# Mutating a nanobody against an acylphosphatase

Target, acylphosphatase from Vanessa tameamea: MLLLLTTINGSFKTYCSTATATMALRNIDFEAYGRVQGVFFRKYIKQQADMLQLKGWCRNTSRGTVEGQMQGPSYNLEKMSNCLVNPANPRVLIEKVEFKNDKHITEYTFSNFDIRRDD

Starting nanobody: QVQLVESGGGLVQAGGSLRLSCAASGLTGELLMMGWFRQAPGKEREFVAAISTSGSTQYADSVKGRFTISRDNSKNTQYLQMNSLKPEDTAVYYCAALLKERRPGIVLRYYWGQGTQVTVSS

Folding the sequences together gives this model.
Amino acid sequence: MLLLLTTINGSFKTYCSTATATMALRNIDFEAYGRVQGVFFRKYIKQQADMLQLKGWCRNTSRGTVEGQMQGPSYNLEKMSNCLVNPANPRVLIEKVEFKNDKHITEYTFSNFDIRRDD
Amino acid sequence: QVQLVESGGGLVQAGGSLRLSCAASGLTGELLMMGWFRQAPGKEREFVAAISTSGSTQYADSVKGRFTISRDNSKNTQYLQMNSLKPEDTAVYYCAALLKERRPGIVLRYYWGQGTQVTVSS
């Protein structure tokens, strides 16, 4: 599918760029453990996700964690994963970040990156 | 079982130098990064320096130009050279290691040493 879209004639350069970005999308669920609640970590996550043009959500959990779902190109998701384990906010202390449901997707299922109400 | 063993802390006069070391063993995954955090009495733990396995380094603004982090590529050991020490550098220094562990998914996890005291007298 990706190669087919990139080889279709017409506005090849524009069409190829759009198709490539869409076809390289992934979905990753995450959960961050540590001192992550009450320290503006969700605000940091949204700011980084918006800068990286990622879609999804995050929220506080009753487990004392921050969980979420993020979607976008693999390169930007890798950058976001680094932001999650190395936050610029000194009040945040990360013990670990779990990543699950890492899969290719053909289209975004979220229009923005939003902070959701606590679970 | 992951173990981080720190050494090199102690008492030093302002303007002096110390070299901290930290050796990691029992790794449960791929070592991505090692580094140092510090905590002074009544303050939150703060980042000091880190080095990735590719050799990329990061420093807190308060230590840039004075501290240098390095690693021994043949060993899972990292070093922090601390020069031009100031009383405000007084803290417990914690070695940190970031591992990529395979589970049903991926886990990026920090491991911590017990800490070593650095005291800089005026």

The site centers on the target strand from Leu93 to Phe99, with Val85, Asn86 and Arg35 nearby. The binder's CDR3 loop pairs with that strand through backbone hydrogen bonds. In the binder's framework, Glu44 forms a salt bridge with target Arg35, and Trp112 rests on target Leu93.

All structures and changes in binding here come from computation, not measurement. Numbering runs sequentially along each chain, without an antibody scheme. Each step mutates the current lead, the best binder so far.

## CDR3 and CDR2 at the target strand

Step 1. Binder Val107 lies against target Lys96 and Glu98. Binder Leu108 touches target Val85 and Phe99 and pairs with the backbone of Val97. What do V107K and L108Y do?

Prediction: They are expected to reduce affinity sharply. No reliable bound arrangement emerges, so contacts cannot show which mutation is responsible.

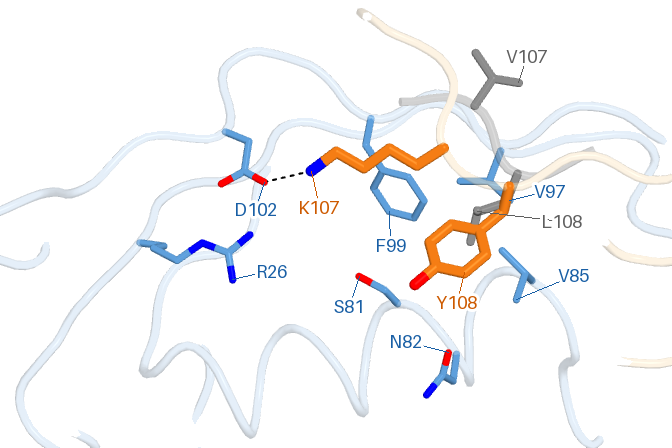
V107K and L108Y near target Val85, Val97 and Phe99, with old side chains gray, new ones orange and target residues blue. The close-ups each come from a single predicted structure, whose polar contacts are dashed; a bond that most other predictions lack is treated as absent in the text.

Step 2. Binder Gln58, in CDR2, has no stable contact, while Val107 touches target Lys96 and Glu98. How do Q58R and V107T fare?

Prediction: The pair is predicted to be very helpful and joins the current lead. Thr107 keeps valine's contacts, while Arg58 rests against target Asn86 and hydrogen-bonds to it. Arginine's longer reach plausibly contributes, although this step does not separate the mutations.

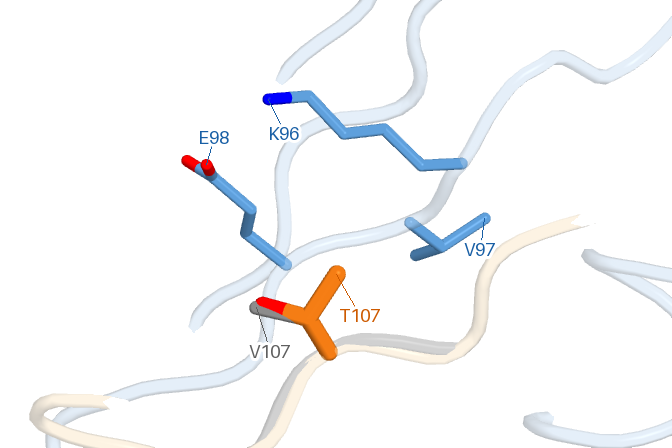
V107T beside target Lys96, Val97 and Glu98.

Step 3. Binder Pro104 makes no lasting contact, and Thr107 meets target Lys96 and Glu98. What follows from P104G and T107V?

Prediction: Enhanced affinity is expected, and both carry forward alongside Arg58. The contacts stay the same and do not explain the gain. Glycine may relax the loop, or valine may better suit the pairing of strands.

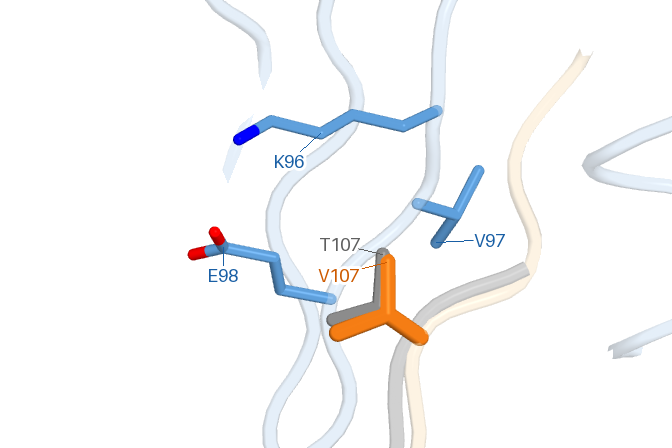
T107V beside target Lys96, Val97 and Glu98.

## Around target Val85 and Phe99

Step 4. Binder Leu108 contacts target Val85 and Phe99. Binder Tyr110 lies on target Val85 and Ile94, and hydrogen-bonds to Asn86 and the backbones of Val85 and Glu95. What about L108F with Y110N?

Prediction: This combination is predicted to be very harmful, and the binder cannot be placed with confidence. Phenylalanine may crowd the space leucine fills, and asparagine may be too short to reach tyrosine's partners.

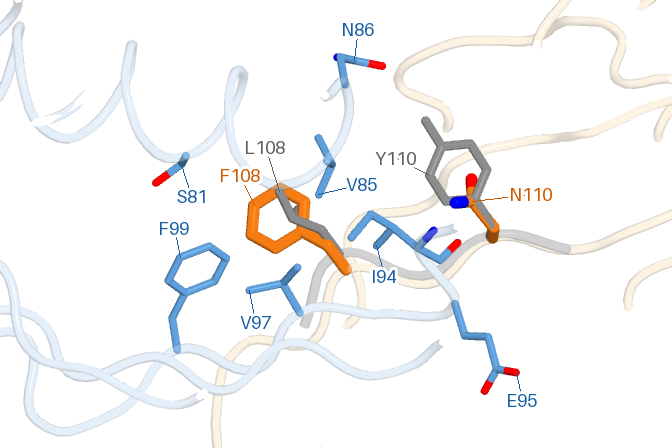
L108F and Y110N, overlaid on the earlier pose, near target Val85, Asn86, Ile94 and Phe99.

Step 5. Binder Arg58 and Tyr110 both hydrogen-bond to target Asn86, and the tyrosine also reaches target Val85. How do R58Y and Y110Q compare?

Prediction: Affinity is expected to fall steeply. There is no dependable complex to inspect, but replacing both residues may disrupt the hydrogen bonding around target Val85 and Asn86.

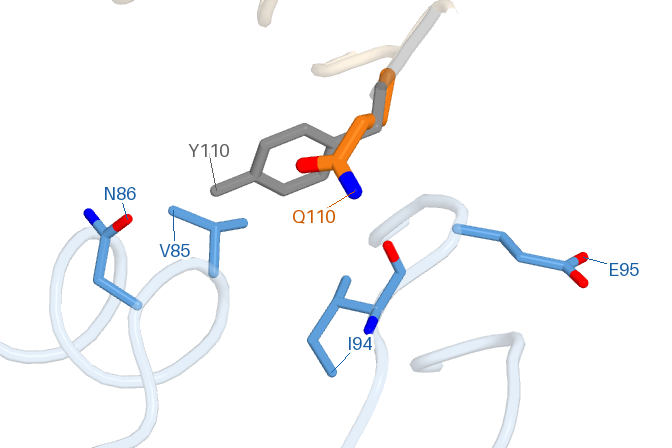
Y110Q, overlaid on the earlier pose, near target Val85, Asn86, Ile94 and Glu95.

Step 6. Binder Leu98 touches target Val85. Binder Ile106 leans on target Phe99 and pairs with its backbone. What happens with L98F and I106Y?

Prediction: Together they are predicted to be very harmful. Both new residues keep the old contacts, but the binder shifts on the target, perhaps to accommodate the larger rings.

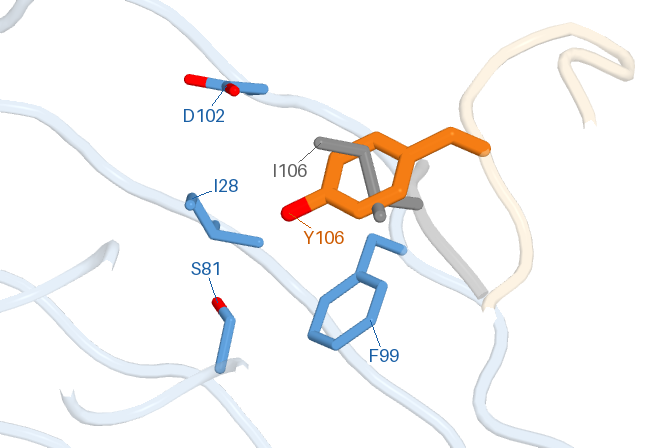
I106Y near target Ile28, Ser81, Phe99 and Asp102, with the old binder overlaid on the new pose.

Step 7. Binder Ile106 meets target Phe99 through both packing and backbone pairing. What does I106N do alone?

Prediction: It is expected to reduce affinity. Asn106 retains the backbone bond but loses the packing, and binder Arg58 loses its hydrogen bond to target Asn86. A small polar side chain probably suits this spot poorly, though the cost may come partly from that distant change.

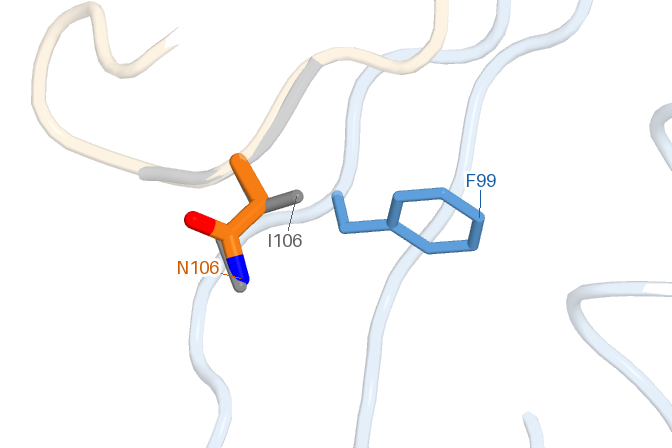
I106N beside target Phe99.

Step 8. Binder Leu98 and Leu108 both touch target Val85, and the latter also meets target Phe99. What is the effect of L98W and L108F?

Prediction: A large loss of affinity is expected, with no trustworthy bound structure. Every aromatic substitution at these positions has fared badly, which suggests limited room, though none was made alone.

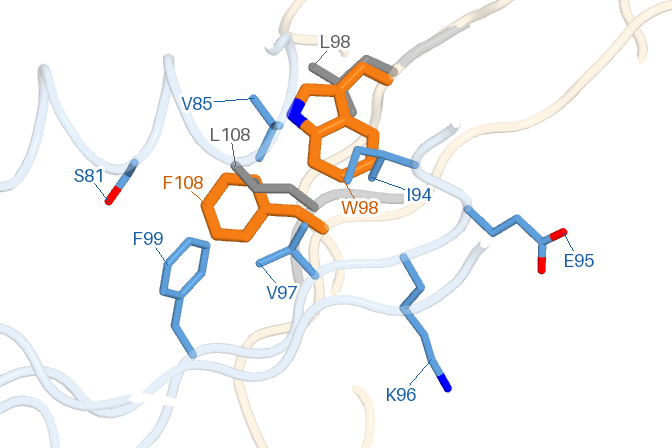
L98W and L108F near target Val85, Ile94, Val97 and Phe99.

## Target Asn86 and the neighboring strand

Step 9. Binder Met33, in CDR1, only grazes target Asn86. What does M33Q change?

Prediction: The mutation is predicted to be helpful and enters the current lead. Gln33 hydrogen-bonds to target Asn86. Glutamine is close to methionine in length but ends in an amide, which likely makes it a better partner for asparagine.

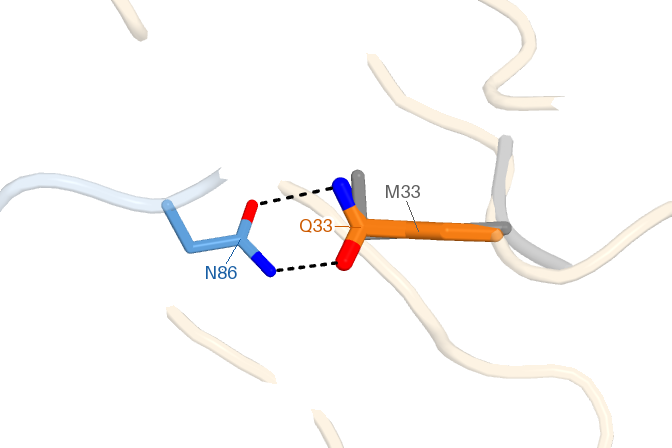
M33Q beside target Asn86.

Step 10. Binder Arg58 touches and hydrogen-bonds to target Asn86, while binder Val107 lies on target Lys96 and Glu98. What results from R58Q and V107T?

Prediction: Reduced affinity is expected. Gln58 makes no stable contact, whereas Thr107 keeps valine's partners. Losing the arginine's hold on target Asn86 is the likelier cause, consistent with step 2, but threonine may share the cost.

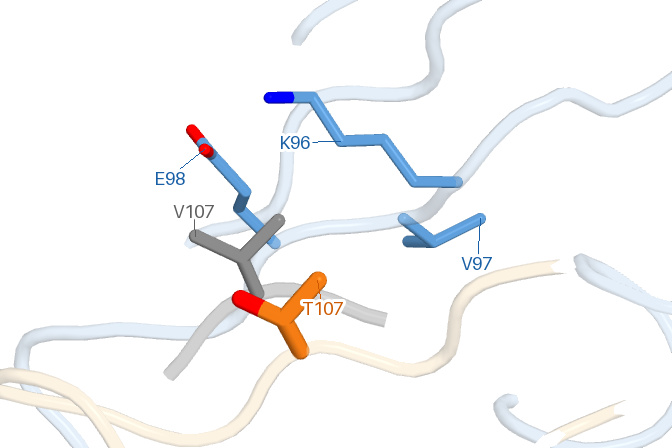
V107T beside target Lys96, Val97 and Glu98.

Step 11. Binder Leu98 contacts target Val85, and binder Arg109 lies against target Lys96, which is also positively charged. How do L98I and R109Y fare?

Prediction: They are predicted to be very harmful. Both positions keep their packing partners, while binder Tyr110 gains contact with target Glu95 and loses its bond to Asn86. The loop may settle less favorably, outweighing any relief from charge repulsion.

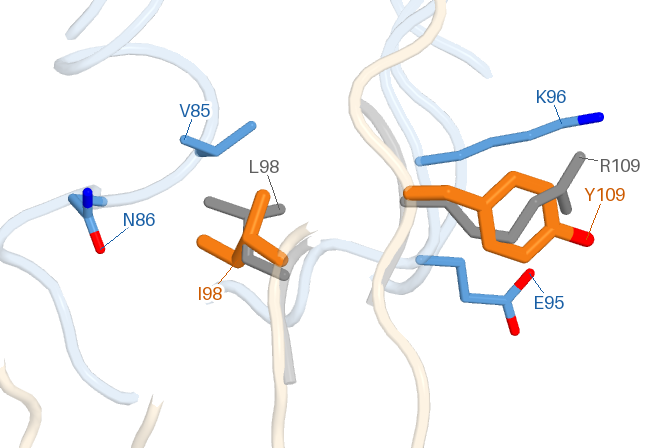
L98I and R109Y near target Val85, Asn86, Glu95 and Lys96.

Step 12. The side chain of binder Tyr110 spans target Val85, Asn86 and Ile94. What does Y110L do?

Prediction: This single mutation is expected to reduce affinity greatly. Leu110 keeps only the backbone pairing with target Glu95. Leucine apparently lacks the reach and hydrogen-bonding tip this position needs.

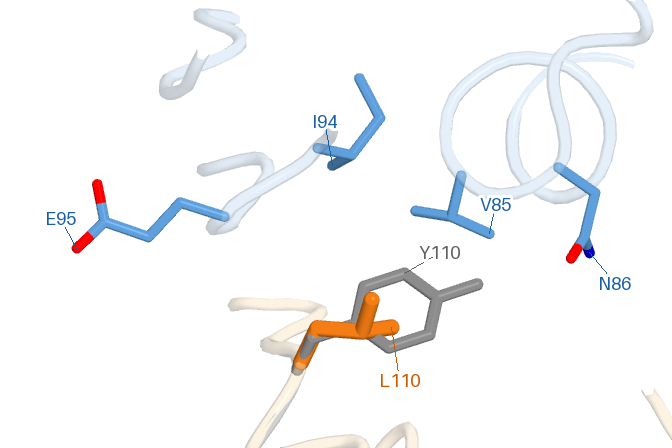
Y110L near target Val85, Asn86, Ile94 and Glu95.

Step 13. Binder Leu108 touches target Val85 and Phe99, and binder Tyr110 bonds to target Asn86 and the Val85 backbone. What about L108M with Y110R?

Prediction: The pair is predicted to be harmless but no better, so the current lead stays. Flexible Met108 preserves leucine's contacts. Arg110 hydrogen-bonds to the backbones of target Val85 and Ile94, and both pairs and packs with Glu95. Binder Trp112 also gains packing and a hydrogen bond with target Glu95. These additions may offset tyrosine's lost contacts, including the bond to target Asn86.

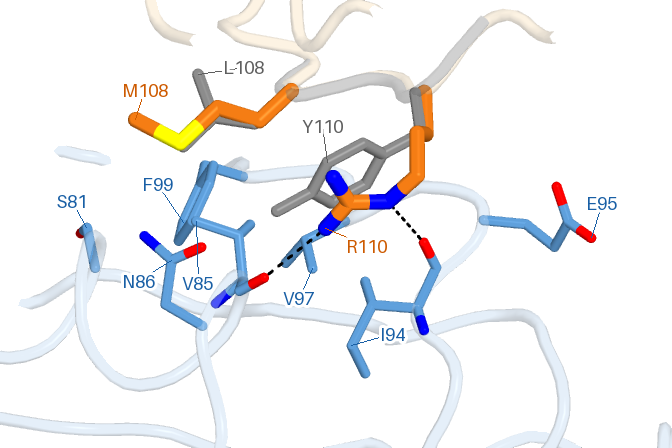
L108M and Y110R near target Val85, Ile94, Glu95 and Phe99.

Step 14. Binder Thr53, in CDR2, has no regular partner, and Val107 touches target Lys96 and Glu98. What do T53V and V107T do?

Prediction: Affinity is expected to stay about level, and neither mutation is kept. Val53 finds no partner either, Thr107 touches only target Lys96, and binder Ile106 stops packing against target Phe99. The lost contacts seem dispensable in this setting.

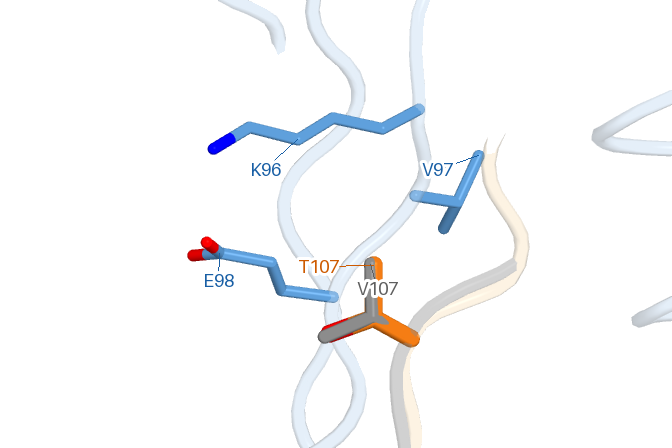
V107T beside target Lys96, Val97 and Glu98.

Step 15. Binder Gln33 hydrogen-bonds to target Asn86, while binder Ser56 has no persistent contact. What follows from Q33K and S56V?

Prediction: The pair is predicted to be harmful. Lys33 still bonds to target Asn86 and Val56 gains no contact, but binder Arg58 no longer packs against that asparagine. The added positive charge may displace the arginine, although an effect of Val56 cannot be excluded.

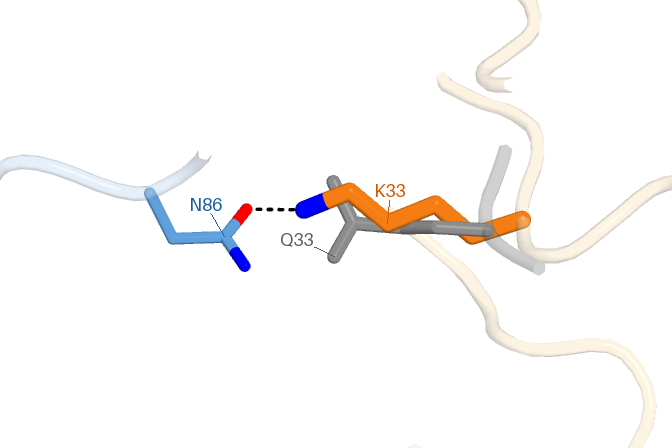
Q33K beside target Asn86.

## The whole interface

The best design is the lead from step 9: QVQLVESGGGLVQAGGSLRLSCAASGLTGELLQMGWFRQAPGKEREFVAAISTSGSTRYADSVKGRFTISRDNSKNTQYLQMNSLKPEDTAVYYCAALLKERRGGIVLRYYWGQGTQVTVSS

It carries M33Q, Q58R and P104G, has a confidently modelled interface, and is predicted to bind far better than the starting nanobody.

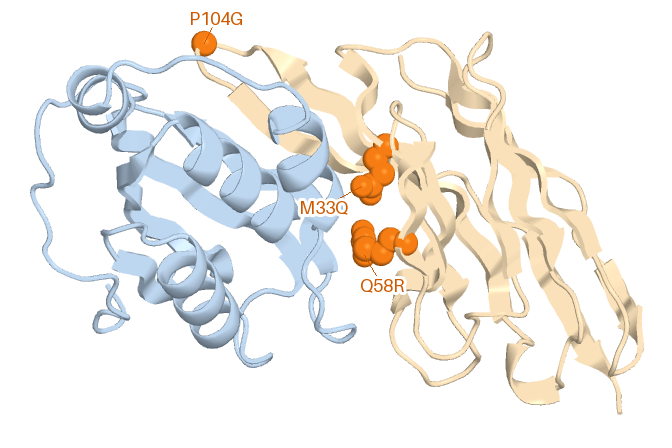
The final complex, with the target pale blue, the binder pale orange and side chains that differ from the start as orange spheres.

The predictions favor a binder whose positions 106, 108 and 110 pair with the backbones of target Phe99, Val97 and Glu95. Isoleucine is preferred at 106, and a nonaromatic hydrophobic residue at 108. Position 110 calls for a long side chain that hydrogen-bonds to the target Val85 backbone: tyrosine, or arginine in the company of Met108.

Around this core, they favor binder Gln33 and Arg58 as polar partners for target Asn86. The best design also keeps Leu98 on target Val85, Val107 and Arg109 on target Lys96, and framework contacts with target Arg35 and Leu93. Its Gly104 may help, but was never tested alone.

The predictions argue against shorter side chains at binder position 110 and asparagine at 106. On the weaker evidence of paired mutations, they also discourage aromatic rings at 98, 106, 108 and 109, and lysine at 33 or 107.